# Nanobody variants against a Gossypium X8 domain-containing protein

Target, an X8 domain-containing protein from Gossypium: MKPGQPLPKPVQPMPSPPADNAKKFCVPKPEATDAQLQNNLDYACGQGIDCRPIQAGGVCVEPATVRSRAAFAMNSYFKSKLGVDSACDFGGTGQLTTVDPSYGNCRYV

Starting nanobody, numbered sequentially along the chain: QVQLVESGGGLVQAGGSLRLSCAASGRTFSIYVMGWFRQAPGKERESVAAIIWSNGNAHYADSVKGRFTISRDNSKNTVYLQMNSLKPEDTAVYYCAAVTLTRGGSDPDGLYWGQGTQVTVSS

Predicted complex (target, then binder):
Amino acid sequence: MKPGQPLPKPVQPMPSPPADNAKKFCVPKPEATDAQLQNNLDYACGQGIDCRPIQAGGVCVEPATVRSRAAFAMNSYFKSKLGVDSACDFGGTGQLTTVDPSYGNCRYV
Amino acid sequence: QVQLVESGGGLVQAGGSLRLSCAASGRTFSIYVMGWFRQAPGKERESVAAIIWSNGNAHYADSVKGRFTISRDNSKNTVYLQMNSLKPEDTAVYYCAAVTLTRGGSDPDGLYWGQGTQVTVSS
Repeated sequence: MKPGQPLPKPVQPMPSPPADNAKKFCVPKPEATDAQLQNNLDYACGQGIDCRPIQAGGVCVEPATVRSRAAFAMNSYFKSKLGVDSACDFGGTGQLTTVDPSYGNCRYV
Repeated sequence: QVQLVESGGGLVQAGGSLRLSCAASGRTFSIYVMGWFRQAPGKERESVAAIIWSNGNAHYADSVKGRFTISRDNSKNTVYLQMNSLKPEDTAVYYCAAVTLTRGGSDPDGLYWGQGTQVTVSS
């Protein structure tokens, strides 16, 4: 590099895989209401993710609350967008966590 | 671990077409979703397209709708991106990504990336 020449702005190198994206989950905020969560559930399941685990006979159907079903659906949607943070916004009702929300045979991606 | 290998990038004139491929390989995994990101110099990486493995449902960034098509071959664990009507603003490194499910008690690995393939669209 010649003296006095401005450094070229580096072309960003190939991005490292985000080390923690595989361990992020999208779950409802504590303050999200059941009405908001029902809307999130309906939206996510309407976007072509697999919601059979929260339907009758599914391994995620219990507990039978809108919050539990919405958590599963929101996370599945988040991962269907390859884990980009904005996919967990859900109108301000979603939050990212590194705590795996899986339980029993109900495994979150 | 899962490895993703991209191919199909190159130099093409505006209005042209390219087809990218990405094969996933490894021990004991299932694919939940595969897709493509791209990153142009000096810009943030952006989502391009993704396909849900179980049912083939696809999603696209608005900037590529109608021009790009994502598809999959289940038997080869391979995802494709058909890129038509290419524009200079499509110039970027394209990265394959996969969200996988672990089986047999392995640590969960949610997201894997390929090394990238350059697509250059000349005006």

Nothing was measured at the bench: all structures and outcomes below were computed.

## I52L, N57F, P108V and D109N

Together, I52L and N57F in CDR2 and P108V and D109N in CDR3 were predicted to strengthen binding over the starting design. L52 kept isoleucine's contacts with target I49 and S80 and added G48. N57 had only grazed target G48, whereas F57 lay against both Q47 and G48, plausibly because a glycine leaves backbone exposed for a flat ring to cover.

The nanobody shifted, bringing its V108 against target N21 and its H59 against target Q47, while N109 brushed target K23. No single edit could be credited, and all four entered the current lead.

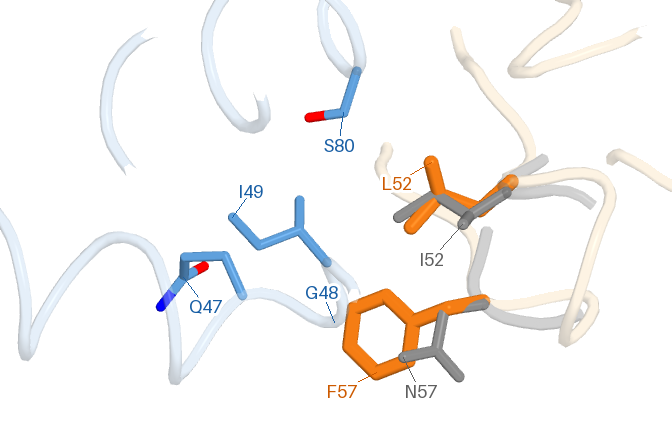
I52L and N57F beside target Q47, G48, I49 and S80, with old side chains gray, new ones orange and target residues blue. These views use one predicted model apiece and draw its polar contacts as dashes; only those that persist from model to model count as bonds in the text.

## Y32F and V108F

Pairing Y32F in CDR1 with V108F in CDR3 left predicted affinity about the same. Without a hydroxyl, F32 lost the hydrogen bond to the backbone of target S76 but still rested against target K79, S80 and V109. F108 gave up valine's contact with target N21. Neither lost interaction seemed essential here, and the current lead stayed.

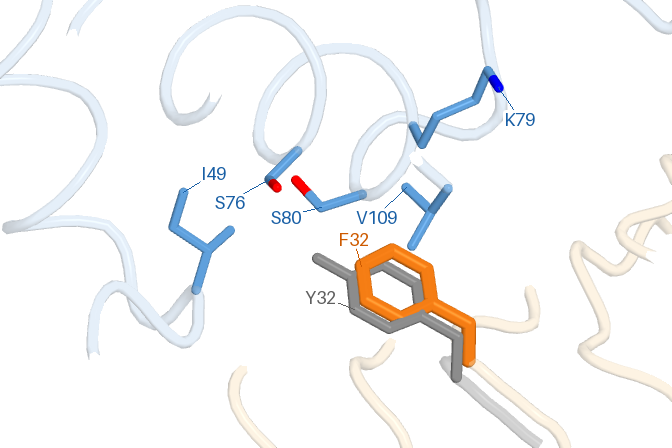
Y32F with target I49, S76, K79, S80 and V109.

## L52F and F57L

Exchanging two CDR2 side chains, L52F and F57L, was expected to reduce affinity sharply. The original pair had covered the target's Q47–I49 loop and S80, but the variant could not be placed reliably. A ring may have been too bulky at 52, or leucine a poor cover at 57. The exchange was dropped.

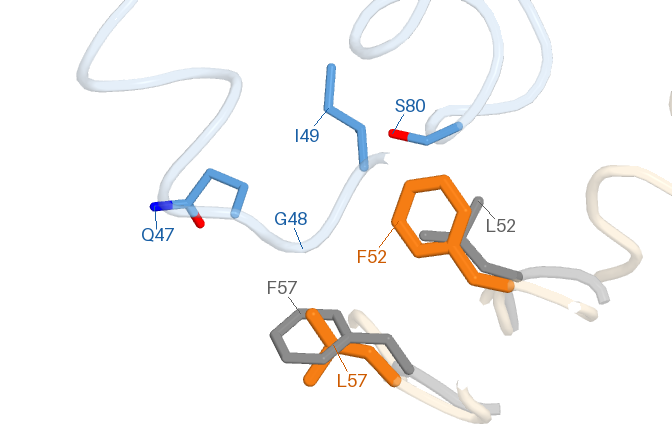
L52F and F57L with target Q47, G48, I49 and S80.

## F57Y and L111R

With F57Y in CDR2 and L111R in CDR3, the variant came out ahead in the prediction. Y57 preserved the ring's contacts with target Q47 and G48. L111 had only skimmed target P17, P18 and L82, but R111 formed a salt bridge with target D20 and a hydrogen bond to the L82 backbone.

Arginine's reach and hydrogen-bond donors offered a likely explanation, though that edit was not isolated. The nanobody moved and its H59 lost a hydrogen bond to the target's Q47 backbone. Both edits were carried forward.

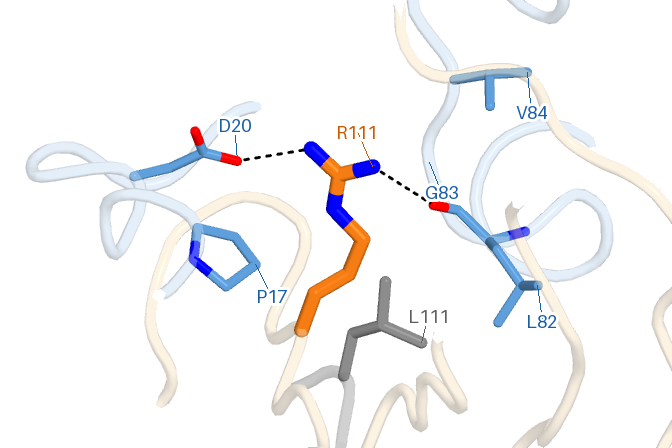
L111R with target P17, D20, L82, G83 and V84.

## L52N and Y57H

The CDR2 edits L52N and Y57H were predicted to weaken binding greatly. N52 and H57 hydrogen-bonded to the backbones of target G48 and Q47, respectively, but the close packing of leucine and tyrosine disappeared. Elsewhere, binder D107 gained a backbone hydrogen bond to target K23 and binder H59 lost its bond to target S80. Polar contacts, which compete with water, apparently could not replace that packing. Neither edit was kept.

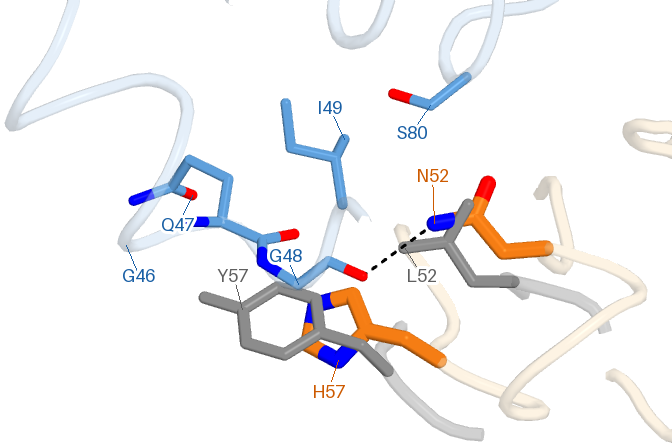
L52N and Y57H with target G46, Q47, G48, I49 and S80.

## V33A and N109D

V33A in CDR1, combined with the CDR3 reversion N109D, was expected to enhance affinity. A33 stayed against target S80 but no longer reached L82. Position 109 traded a faint contact with target K79 for equally faint ones with N21, A22 and K23. The contacts did not explain the gain, though the smaller alanine may have let the nanobody settle differently, or aspartate may have suited the nearby lysines. This became the current lead.

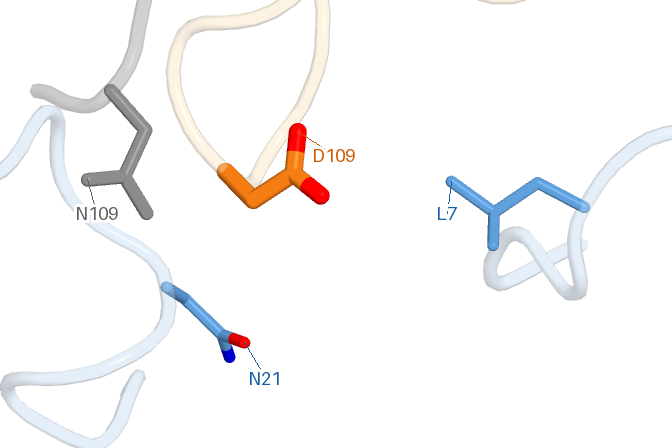
N109D with target L7 and N21, the old binder overlaid on the new pose.

## L52P, N55D, V99A and L101D

The variant carrying L52P and N55D in CDR2 and V99A and L101D in CDR3 came out far behind in the prediction. P52 lost steady contact with the target, and D55 lost asparagine's hydrogen bond to the target's G48 backbone. A99 retained target L82 but not K79, while D101 only grazed target V109, which leucine had rested against.

Binder T102 found target K23 and binder R103 found target R107 and Y108, evidently without making up the losses. The set was discarded.

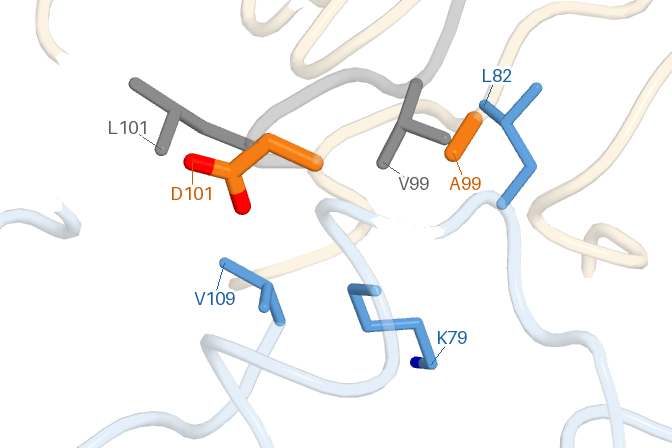
V99A and L101D with target K79, L82 and V109.

## Y32L, L52G, V108L and R111H

Predicted binding weakened severely with Y32L, L52G, V108L and R111H, spread over all three CDRs. No trustworthy arrangement of the complex emerged. The edits removed the ring facing target K79 and S80, the leucine beside target I49 and the arginine bonded to the target's L82 backbone, so the cause could not be narrowed down. The current lead stood.

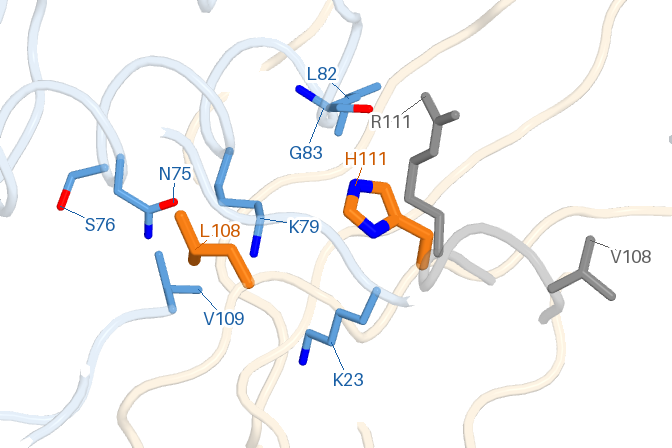
R111H and V108L near target K23, K79, L82, G83 and V109, the variant overlaid on the earlier design's pose.

## V99M and T100W

In CDR3, V99M and T100W made no appreciable difference to expected affinity. M99 touched target K79 and L82 as valine had, while W100 made no lasting contact where threonine had brushed target V109. Binder D107 gained a salt bridge with target K23, among other new contacts, but binder Y32 left target S80 and binder L101 left target V109. Gains and losses may have cancelled, and the edits were not retained.

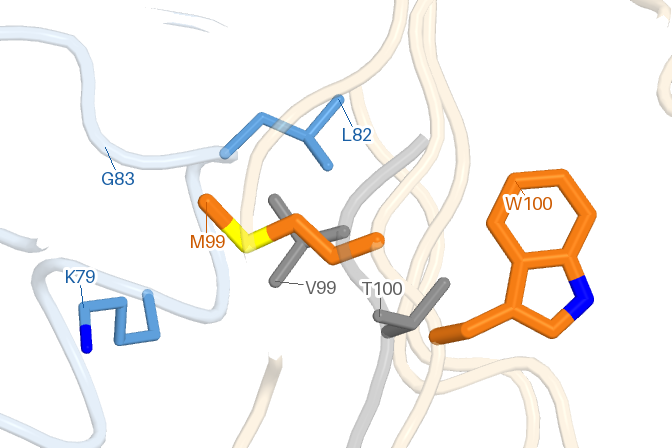
V99M and T100W with target K79, L82 and G83, the old binder overlaid on the new pose.

## D109I

On its own, D109I in CDR3 was predicted to weaken binding. Aspartate had lightly touched target N21, A22 and K23, and isoleucine reached only K23, again lightly, while binder H59 gained packing against target S80. Such marginal contacts explained little, but a hydrophobic side chain may have been ill suited to this polar edge. D109 stayed.

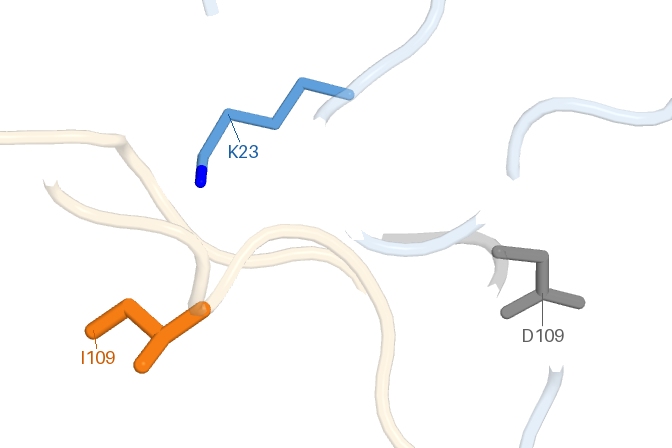
D109I with target K23, the old binder overlaid on the new pose.

## Y32F, G35W, Y57R and L101D

Y32F and G35W in CDR1, Y57R in CDR2 and L101D in CDR3 were together expected to reduce affinity drastically. The complex was too uncertain to read new contacts from. Y32F had been tolerated earlier, which cast more suspicion on the others: a bulky tryptophan near target L82, loss of the ring over target Q47 and G48, and a charge beside target V109. None was adopted.

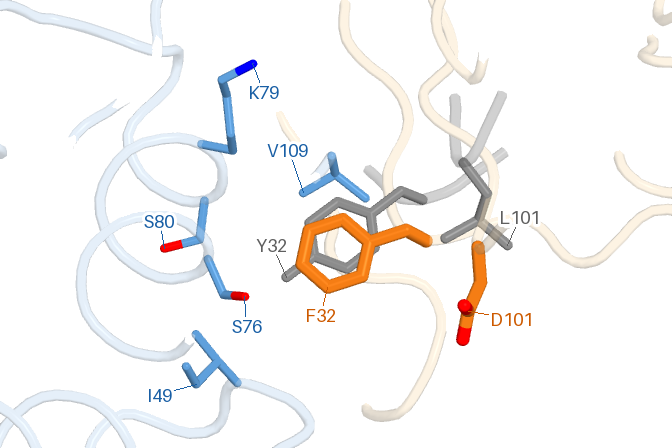
Y32F and L101D with target I49, S76, K79, S80 and V109.

## V99D

The single CDR3 edit V99D came out far behind in the prediction. D99 still touched target L82 but lost K79, despite their opposite charges. As the nanobody moved, its L101 left target V109, and its A33, S47 and A50 gained contacts with target L82, V84 and K81, respectively. The site probably favored a nonpolar group against the leucine and the lysine's hydrocarbon stem, where a carboxylate would be costly to strip of water. Valine was retained.

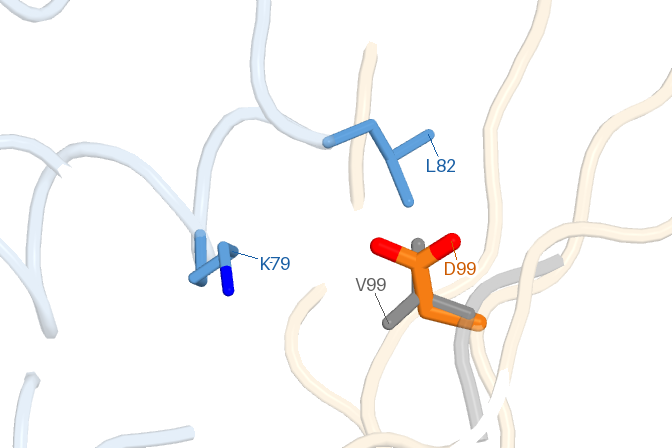
V99D with target K79 and L82, the old binder overlaid on the new pose.

## H59Q and D109Y

Combining H59Q in CDR2 with D109Y in CDR3 was predicted to weaken binding substantially. Q59 reproduced histidine's hydrogen bond to target S80 and its contact with K81, and Y109 skimmed target N21, A22 and K23 as aspartate had. The binder shifted, but these contacts did not account for the loss. Both edits were set aside.

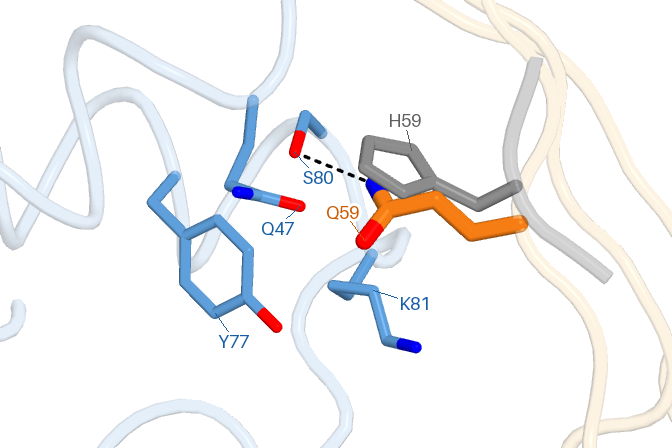
H59Q with target Q47, Y77, S80 and K81.

## Y32F, L52I, D107S and D109W

Expected affinity fell steeply with Y32F in CDR1, L52I in CDR2, and D107S and D109W in CDR3, and the binding geometry was left unresolved. F32 and I52 had each been compatible with a modelled interface before, and binder D107 had no stable partner in the current lead. Tryptophan near target K23, or the removal of two negative charges, may have contributed. The current lead was unchanged.

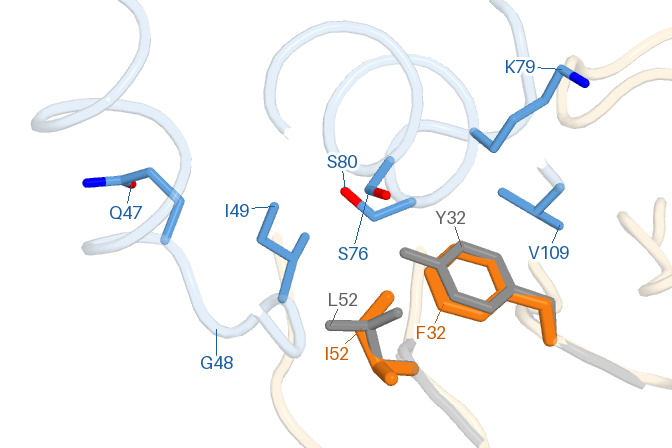
Y32F and L52I near target Q47, G48, I49, S76, K79, S80 and V109, the variant overlaid on the earlier design's pose.

## V99I

Adding one carbon in CDR3 through V99I was predicted to strengthen binding. I99 kept valine's partners, target K79 and L82, but the complex adjusted around it. Binder D107 formed a salt bridge with target R107, and binder V108 gained a backbone hydrogen bond to target K23 and contact with F25 on a target strand.

A slightly larger branched side chain may have filled the site better and seated the rest of CDR3. Here the gain belonged to one edit, which joined the current lead.

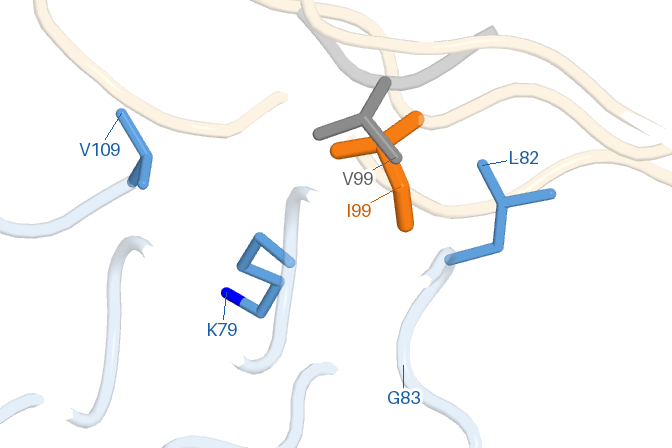
V99I with target K79, L82, G83 and V109.

## G110P and Y112K

G110P and Y112K, late in CDR3, put the variant far behind in the prediction. Neither position held a steady target contact before or after. Yet binder D107 lost its salt bridge and binder V108 lost target K23 and F25, while binder Y57 and H59 gained contacts around target Q47, Y77 and S80. Proline's restricted backbone may have distorted the loop, though Y112K could also have mattered. The pair was dropped.

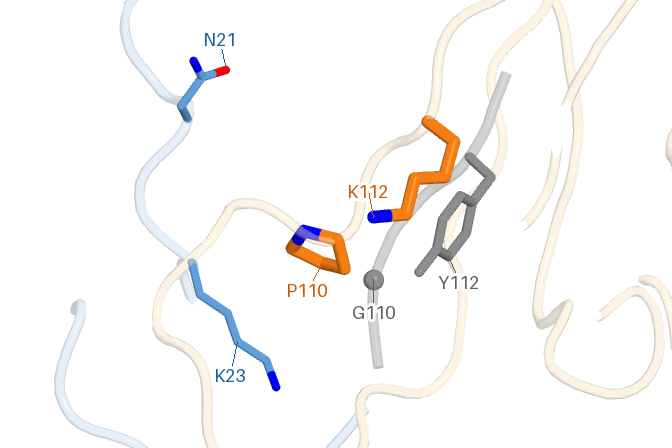
G110P and Y112K with target N21 and K23.

## R111S and Y112L

The CDR3 edits R111S and Y112L were expected to reduce affinity. R111 had hydrogen-bonded to the backbones of target L82 and G83, despite lying near the like-charged target K24. Serine, probably too short, made no lasting contact, and position 112 remained unengaged. Binder V108 again lost target K23 and F25, suggesting that these positions helped hold the loop. Neither edit was kept.

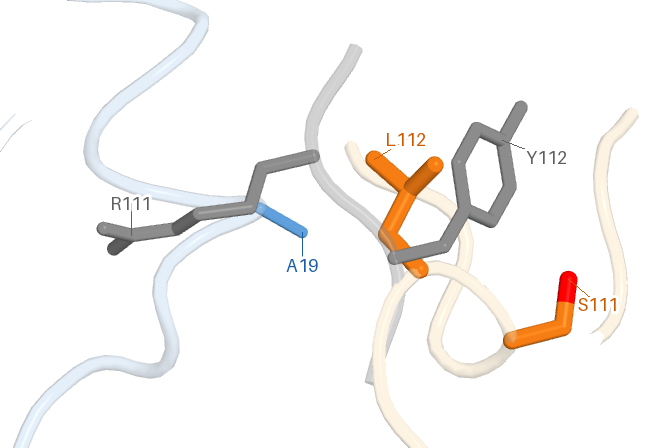
R111S and Y112L with target A19, the old binder overlaid on the new pose.

## V108P and R111F

With V108P and R111F in CDR3, binding was predicted to weaken markedly. V108 had hydrogen-bonded through its backbone to target K23 and nestled against K23, F25 and V109. Proline, which lacks a backbone NH, merely grazed K23. F111 lay against target N21 and L82 but could not supply arginine's hydrogen bonds, and binder D107 lost its salt bridge. The current lead remained.

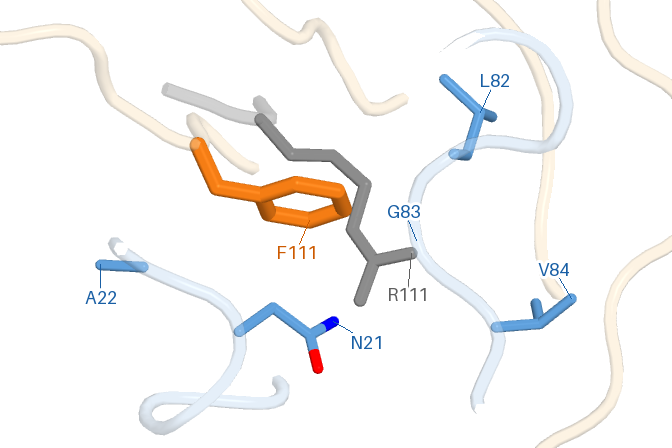
R111F with target N21, A22, L82, G83 and V84.

## What the predictions favor against this target

The best design carried V33A, I52L, N57Y, V99I, P108V and L111R. It came out far ahead of the start in the prediction, with a confidently modelled interface.

Final nanobody: QVQLVESGGGLVQAGGSLRLSCAASGRTFSIYAMGWFRQAPGKERESVAAILWSNGYAHYADSVKGRFTISRDNSKNTVYLQMNSLKPEDTAVYYCAAITLTRGGSDVDGRYWGQGTQVTVSS

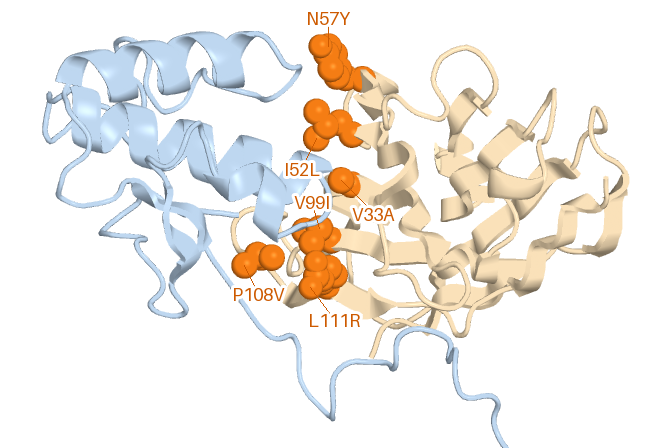
The final complex, with the target pale blue, the binder pale orange and side chains that differ from the start as orange spheres.

The predictions favored nonpolar packing around target K79, S80 and L82, where a helix gives way to a loop. The binder supplied a ring at 32, alanine at 33 and isoleucine at 99, with A50 and framework F37 also against target L82, and L101 against target V109. Position 99 had the most direct evidence, since isoleucine and aspartate were each tried alone.

At the target's Q47–I49 loop, the preferred binder had leucine at 52 and an aromatic ring at 57, supported by N55 and H59. In CDR3, V108 met target K23 and F25, D107 paired with target R107, and R111 donated hydrogen bonds to the target's L82 and G83 backbone. Most of these preferences were inferred from combined edits.

The predictions argued against aspartate at binder 99 and isoleucine at 109. Less directly, they disfavored aspartate at 101, large aromatics at 109, proline at 108 or 110, replacing R111, and trading the packing at 52 and 57 for hydrogen bonds.